User: The target is Ribosomal protein eL8/eL30/eS12/Gadd45 domain-containing protein, from Lactobacillaceae.

Target sequence: MTPEQQLLNLLGLAQRAGQLVTGEPMVLAAIKAGNIRFLWVANDMGASSKKKLTDKASFYHVPVSTAFNVAELSQATGRQRSALGVSNAGFAKKMQTLLDKMK

Starting nanobody, numbered sequentially along its chain: EVQLVESGGGLVQPGGSLTLSCAASGFTVSGRQMAWYRQAPGKKRELVAGIVPNGNTFYADSVKGRFTISRDNAKNSVYLQMNSLRAEDTAVYYCAAADDDDDDDGDLKYWGQGTLVTVSS

The predicted pose of the binder on its target:
Amino acid sequence: MTPEQQLLNLLGLAQRAGQLVTGEPMVLAAIKAGNIRFLWVANDMGASSKKKLTDKASFYHVPVSTAFNVAELSQATGRQRSALGVSNAGFAKKMQTLLDKMK
Amino acid sequence: EVQLVESGGGLVQPGGSLTLSCAASGFTVSGRQMAWYRQAPGKKRELVAGIVPNGNTFYADSVKGRFTISRDNAKNSVYLQMNSLRAEDTAVYYCAAADDDDDDDGDLKYWGQGTLVTVSS
Repeated sequence: MTPEQQLLNLLGLAQRAGQLVTGEPMVLAAIKAGNIRFLWVANDMGASSKKKLTDKASFYHVPVSTAFNVAELSQATGRQRSALGVSNAGFAKKMQTLLDKMK
Repeated sequence: EVQLVESGGGLVQPGGSLTLSCAASGFTVSGRQMAWYRQAPGKKRELVAGIVPNGNTFYADSVKGRFTISRDNAKNSVYLQMNSLRAEDTAVYYCAAADDDDDDDGDLKYWGQGTLVTVSS
């Protein structure tokens, strides 16, 4: 199983475990509050929203990945999603490890 | 049909406390992102507090340490306990919920009508 597929499976697990914050207003607020350990932003997300999210994450030192598009994030989580804030440190660490393997 | 109804607003003195309630119908609160927002006159609507399905909470800096969001699954309700209230907390407070079935960015789709909190001597 490729690191990409393992990441998508892990996103599905994080969704079922209630460890994802979704929706741009909620994700932005959760980043500011220090509740987001890792941020997924779809690479085909609208430019204004993508910039707002990535700028906020950068300001608060939250790691960001754009490795997947809306379709991939949505299939992995079972809902249409363009941005996902990971609120659990354990999931975030596993995601970072898998991303490092993709390089 | 999803409906959110806020209650508990009123007039309170500085330093006082209020508890806001948000009763939900048409869905269960336990499976959703829920939030409290507020809008003061002449200002943009701002996030006050949020709660995610796993029970994690987050707060705006201006209310951290004074406000507590909580959820009661048995009553299908979300609460905002507001302590040490200040004049700048005067606003209309709104309950909001994300839609689990939304095919878009997971925006907060459902909003209540709001409840007014006035903090004044």

Expert: Every structure and binding outcome here is a computed prediction, and none is an experimental measurement.

User: What does D105->T, in the nanobody's CDR3, do in the first round?

Expert: It makes the nanobody less likely to bind, by the model. Neither version can be placed reliably on the target, so contacts cannot explain the drop. The starting sequence remains the working design.

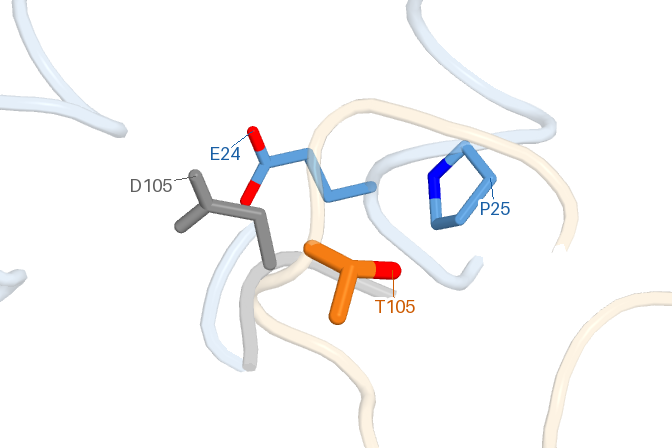
D105->T near target E24 and P25, with the old binder overlaid on the new pose, the old side chain gray, the new one orange and target residues blue. The close-ups each come from a single predicted structure, whose polar contacts are dashed; some don't hold up in repeat predictions, and the text doesn't count them.

User: What about A98->E/D101->Y/D102->N, also in CDR3?

Expert: This variant is more likely to bind, by the model, and becomes the working design. Where there was no dependable pose, E98 now forms salt bridges with target R79 and R81. Y101 and N102 only graze target Q80 and R81, with N102 also brushing T22. Pairing a carboxylate with these arginines is a plausible source of the gain, but the replacements arrive together, so none can take the credit alone.

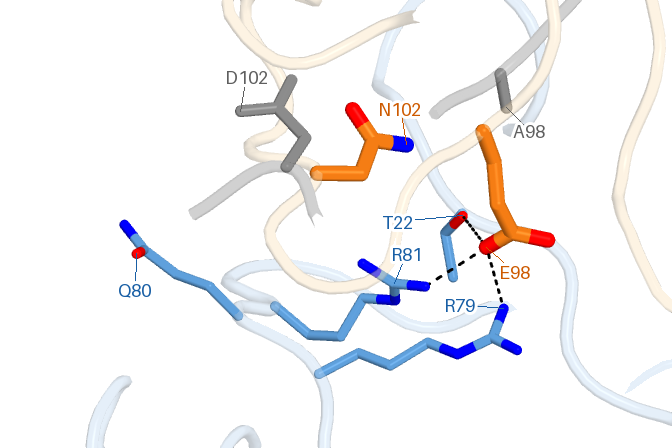
D102->N and A98->E with target T22, R79, Q80 and R81.

User: How does F58->A in CDR2 fare?

Expert: Binding becomes far more likely, by the model, and the replacement is kept. The phenylalanine lies against target M26, A29, A30 and N35. Alanine still meets M26 and A29, while binder N56 gains contact with target N35. The ring may be too bulky for this helical surface, with a methyl group letting the neighbouring CDR2 residues settle more comfortably.

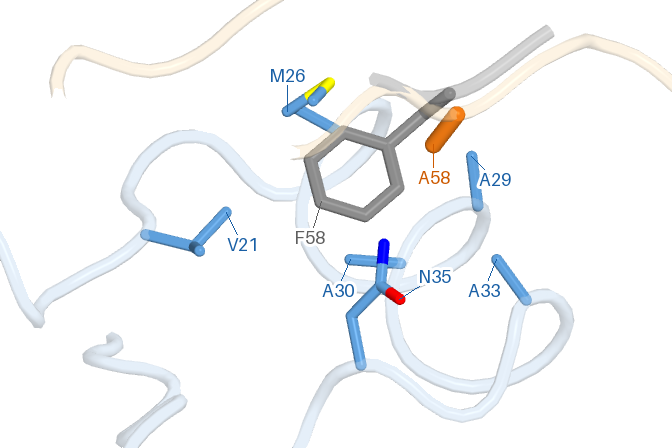
F58->A with target M26, A29, A30 and N35.

User: And N54->S, in the same loop?

Expert: The model rates it less likely to bind, so N54 stays. The asparagine hydrogen-bonds to target Q19 and S87, whereas serine only skims G18 and Q19. The backbone hydrogen bond from binder D99 to target R81 also disappears. Serine is polar, but probably too short to reach the amide's partners.

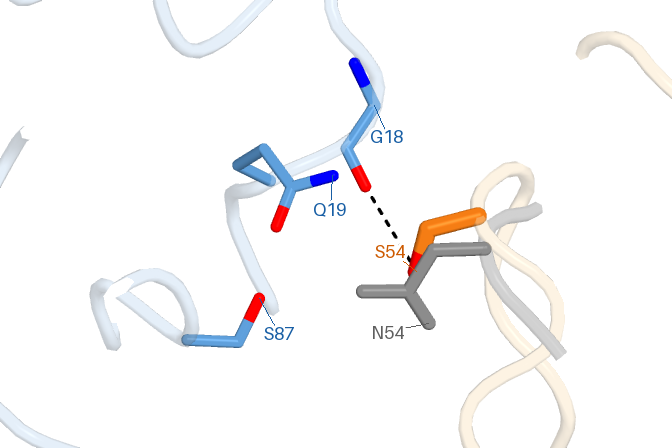
N54->S with target G18, Q19 and S87.

User: What happens with D99->T in CDR3?

Expert: The predicted chance of binding is about the same, and the working design keeps D99. Both residues hydrogen-bond to target R81 through their backbone, which may be why exchanging the side chain matters little.

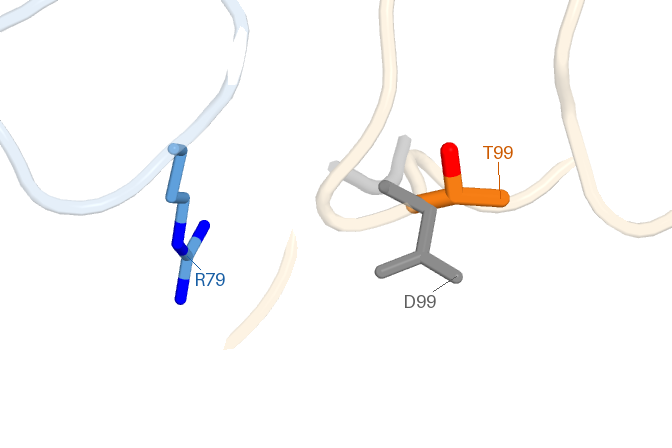
D99->T beside target R79.

User: What does P53->R do in CDR2?

Expert: By the model, the nanobody is now more likely to bind, and R53 joins the working design. Proline has no lasting contact with the target. Arginine hydrogen-bonds to the backbone of target Q15 and rests against G18. The gain could come from these contacts, from relieving proline's constraint on the loop, or from both.

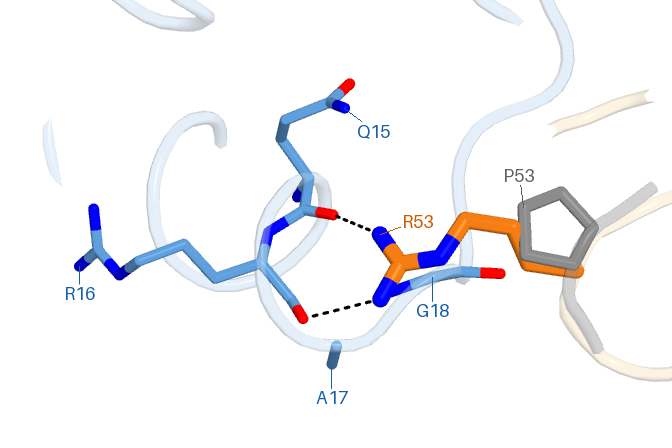
P53->R with target Q15, R16, A17 and G18.

User: And if that position changes again, with R53->I?

Expert: Binding is about as likely as before, by the model, and R53 is retained. Isoleucine loses the hydrogen bond to target Q15 but still leans on G18. That suggests the bond is dispensable, at least when a hydrophobic side chain covers this spot.

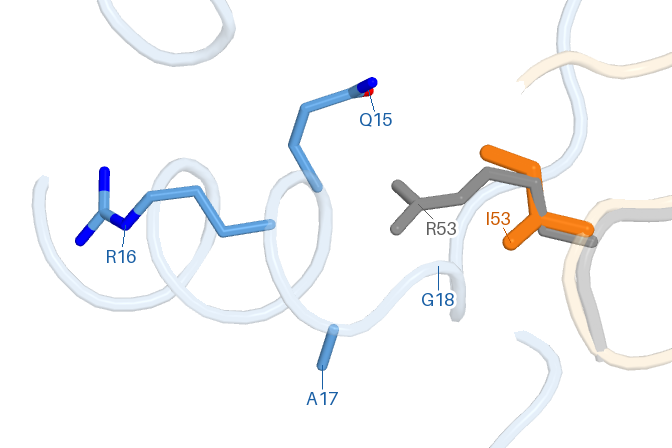
R53->I with target Q15 through G18.

User: How about V52->Y/R53->Y/D99->L, across CDR2 and CDR3?

Expert: That combination is far less likely to bind, by the model, and is dropped. V52 sits against target V21, while Y52 also reaches M26 and A30 and hydrogen-bonds to the M26 backbone. Y53 keeps contact with target G18 but loses the Q15 bond. L99 makes a backbone hydrogen bond to target R81, where D99 in the working design only brushes R79.

The pose shifts as well. Binder Q33 and A35 gain contact with target V21 and M26, respectively, but binder N54 loses its bond to Q19 and binder A58 leaves M26. The larger side chains may push CDR2 out of place, though no single replacement can be blamed.

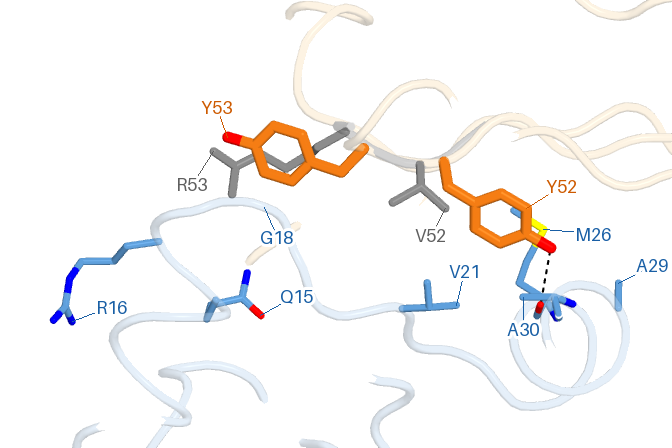
V52->Y and R53->Y with target Q15, G18, V21, M26 and A30.

User: What comes of R53->I/N54->T/D105->L?

Expert: The modelled likelihood of binding falls, so the working design stands. I53 again touches target G18 without bonding to Q15. T54 gives up the asparagine's hydrogen bonds to target Q19 and S87, and scarcely reaches G18 and Q19. Binder position 105 has no stable contact either way. Since R53->I alone changes little, N54->T is the likeliest cause, although this round does not isolate it.

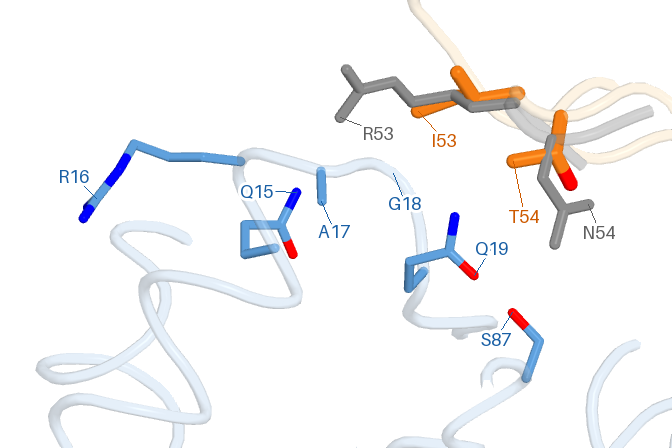
N54->T and R53->I with target Q15, G18, Q19 and S87.

User: What does V52->L do by itself?

Expert: It leaves the design less likely to bind, by the model, and V52 is kept. Leucine extends the contact from target V21 to M26 and N35, but other interactions give way: binder N54 loses its bond to target Q19, A58 its contact with target M26, and E98 its salt bridge with target R79. Binder D105 also comes close to the similarly charged target E24. Even a little extra bulk here seems to unsettle the wider interface.

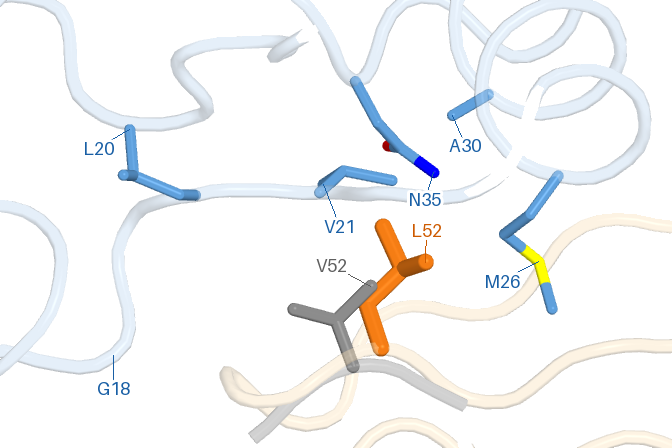
V52->L with target V21, M26, A30 and N35.

User: And D103->Q in CDR3?

Expert: The model sees essentially no change in the chance of binding, so D103 stays. Aspartate only grazes target E24 and S82, and glutamine finds no consistent partner. There appears to be little to lose here.

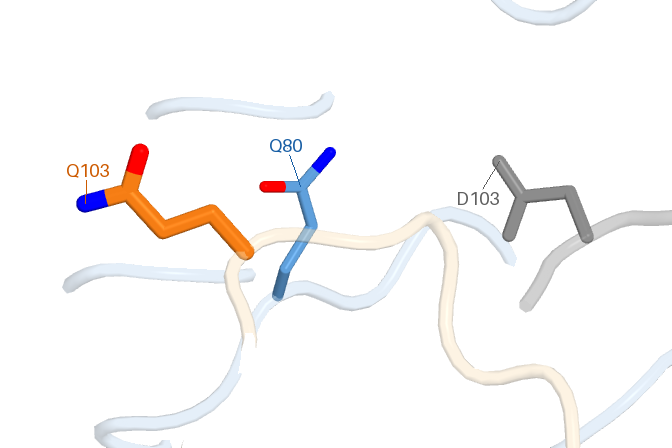
D103->Q near target Q80, with the old binder overlaid on the new pose.

User: What about a hydrophobic residue there, D103->M?

Expert: This variant is about equally likely to bind, by the model, and is not adopted. Methionine nestles against target M45 and S82, replacing the aspartate's glancing contacts. The contacts do not explain why this added packing brings no benefit.

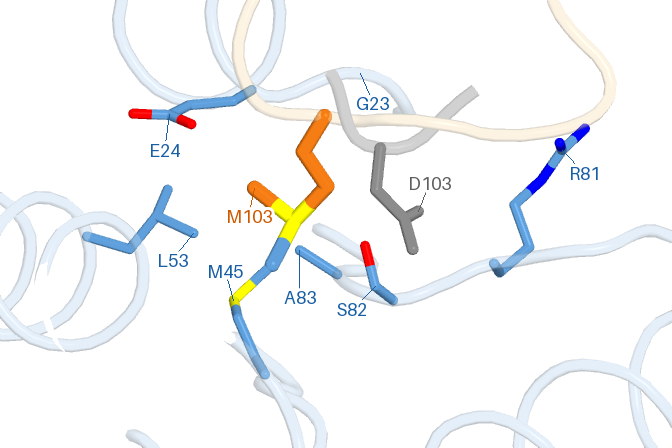
D103->M with target E24, M45, R81 and S82.

User: How does N54->G turn out?

Expert: Predicted binding becomes far less likely, and the working design keeps N54. Asparagine lies against target Q19 and hydrogen-bonds to Q19 and S87, while glycine manages only a faint touch on G18. As with serine and threonine, those bonds vanish. Removing the side chain altogether may also loosen the loop, which could account for the larger drop.

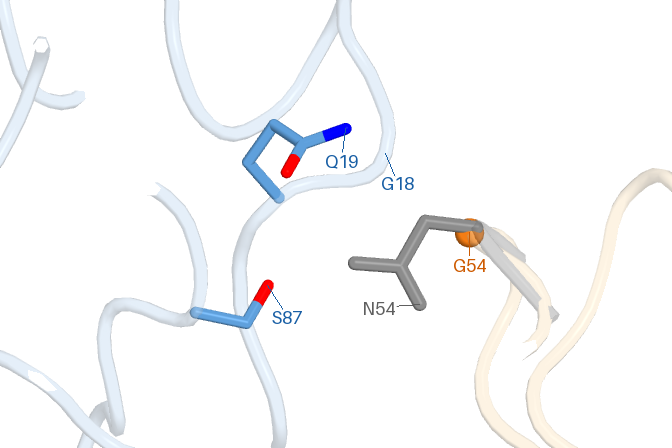
N54->G with target G18, Q19 and S87.

User: What is the result of I51->L/R53->W/A58->L, all in CDR2?

Expert: The model finds it far less likely to bind, and it is set aside. In the working design, I51 brushes target M26, R53 engages target Q15 and G18, and A58 fits against target M26, A29 and A30. The variant has no trustworthy pose to compare. Renewed crowding at position 58 would agree with the earlier preference for alanine over phenylalanine, but either of the other replacements could contribute.

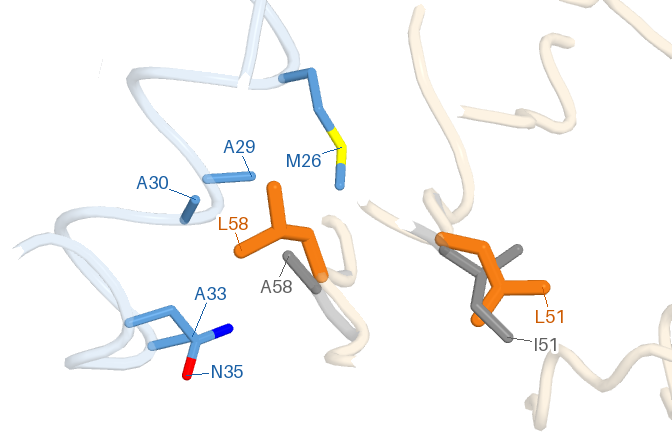
A58->L and I51->L near target M26, A29, A30 and N35, with the variant overlaid on the earlier design's pose.

User: And D105->A in CDR3?

Expert: The likelihood of binding holds roughly level, by the model, and D105 remains. Neither side chain keeps a contact with the target, which fits a position outside the interface.

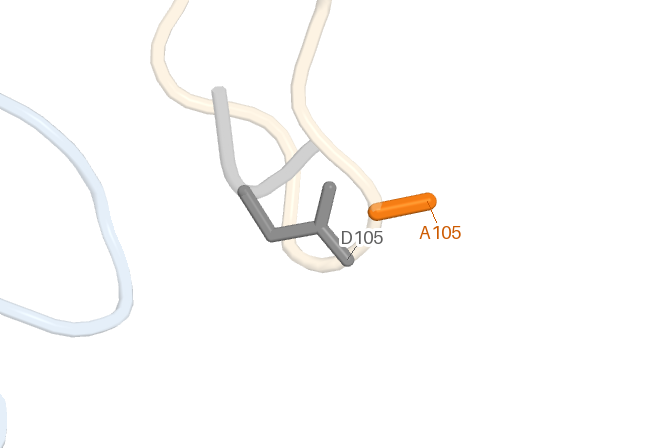
D105->A, with the old binder overlaid on the new pose and no target residue near enough to draw.

User: What does N56->E do in CDR2?

Expert: With glutamate, the nanobody is less likely to bind, by the model, so N56 stays. Both residues lie against target N35. E56 adds a hydrogen bond to target S87, and binder D104 gains one to target S82, so the contacts alone do not explain the loss. Partly burying a charge may cost more than the bonds return, or E56 may compete with binder N54 for S87.

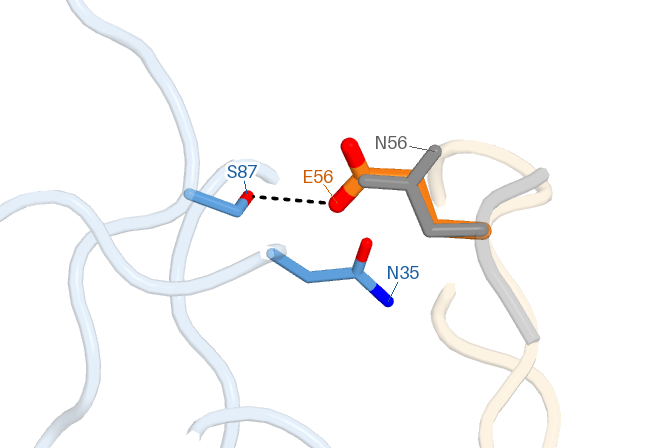
N56->E with target N35 and S87.

User: How does R53->D compare with the working design?

Expert: It is far less likely to bind, by the model, and is not carried forward. Aspartate keeps contact with target G18 and loses the bond to the Q15 backbone. Isoleucine does the same without penalty, so the missing bond is an unlikely explanation. More plausibly, a short, negatively charged side chain sheds water here without finding a partner to compensate.

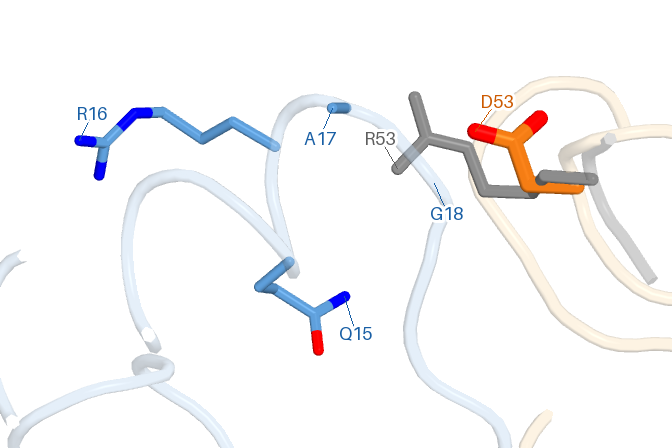
R53->D with target Q15 through G18.

User: What about D103->N?

Expert: The predicted chance of binding hardly moves, and the working design is unchanged. Light contacts with target E24 and S82 give way to equally light ones with R79, Q80 and R81. Together with glutamine and methionine, this suggests that position 103 does not need its charge.

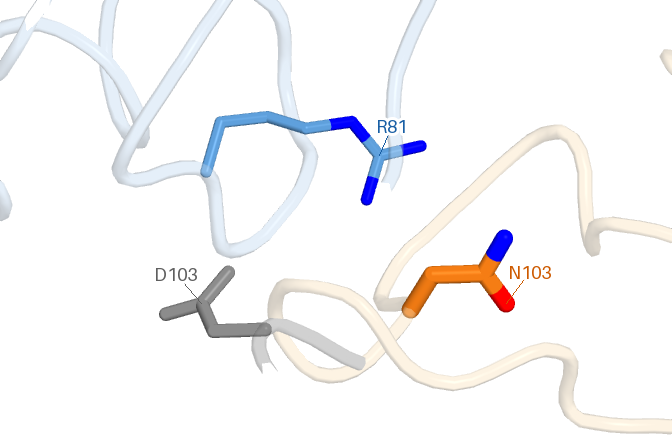
D103->N near target R81, with the old binder overlaid on the new pose.

User: What happens with Q33->I in CDR1?

Expert: By the model, binding is far less likely, so Q33 is kept. Glutamine hydrogen-bonds to the backbone of target T22 and rests against M26. With isoleucine, the nanobody can no longer be placed with confidence. A branched hydrocarbon cannot make that bond and may fit poorly, which suggests that the glutamine helps anchor the pose.

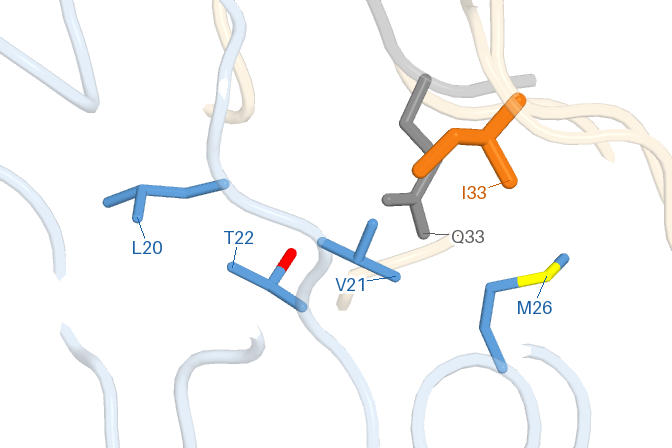
Q33->I with target L20, V21, T22 and M26.

User: Which design comes out best overall?

Expert: The working design carrying P53->R/F58->A/A98->E/D101->Y/D102->N does. It is far more likely to bind than the starting nanobody, by the model, and its interface is predicted with confidence.

Final sequence: EVQLVESGGGLVQPGGSLTLSCAASGFTVSGRQMAWYRQAPGKKRELVAGIVRNGNTAYADSVKGRFTISRDNAKNSVYLQMNSLRAEDTAVYYCAAEDDYNDDDGDLKYWGQGTLVTVSS

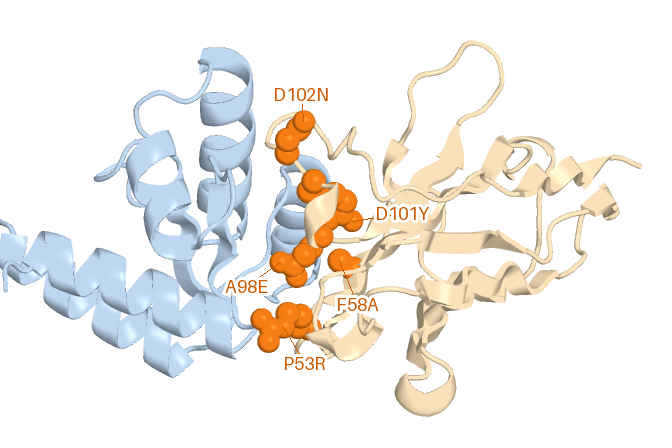
The whole final complex, with the target pale blue, the binder pale orange and side chains that differ from the start as orange spheres.

User: What does this target want from a binder?

Expert: The predictions favor a close fit around target V21 and the helix bearing M26, A29 and A30. On the binder, that means a small alanine at 58, a compact valine at 52, and a glutamine at 33 to bond with the target's T22 backbone. Position 54 favors asparagine, which reaches target Q19 and S87, while 53 accepts arginine or isoleucine against target G18.

Acidic binder residues suit places where they meet a positive partner: E98 with target R79 and R81, and framework D61 with target K32. Framework L47 covers target P25 and M26, and binder N56 and the T57 backbone engage target N35. The individual contributions of E98, D61, L47 and T57 are untested.

The predictions argue against added bulk at binder positions 52 and 58, negative charge at 53 or 56, and losing the amides at 33 or 54. The single replacements tried at 99, 103 and 105 offer no gain. Above all, they favor preserving the fit of CDR1 and CDR2 over adding contacts that disturb it.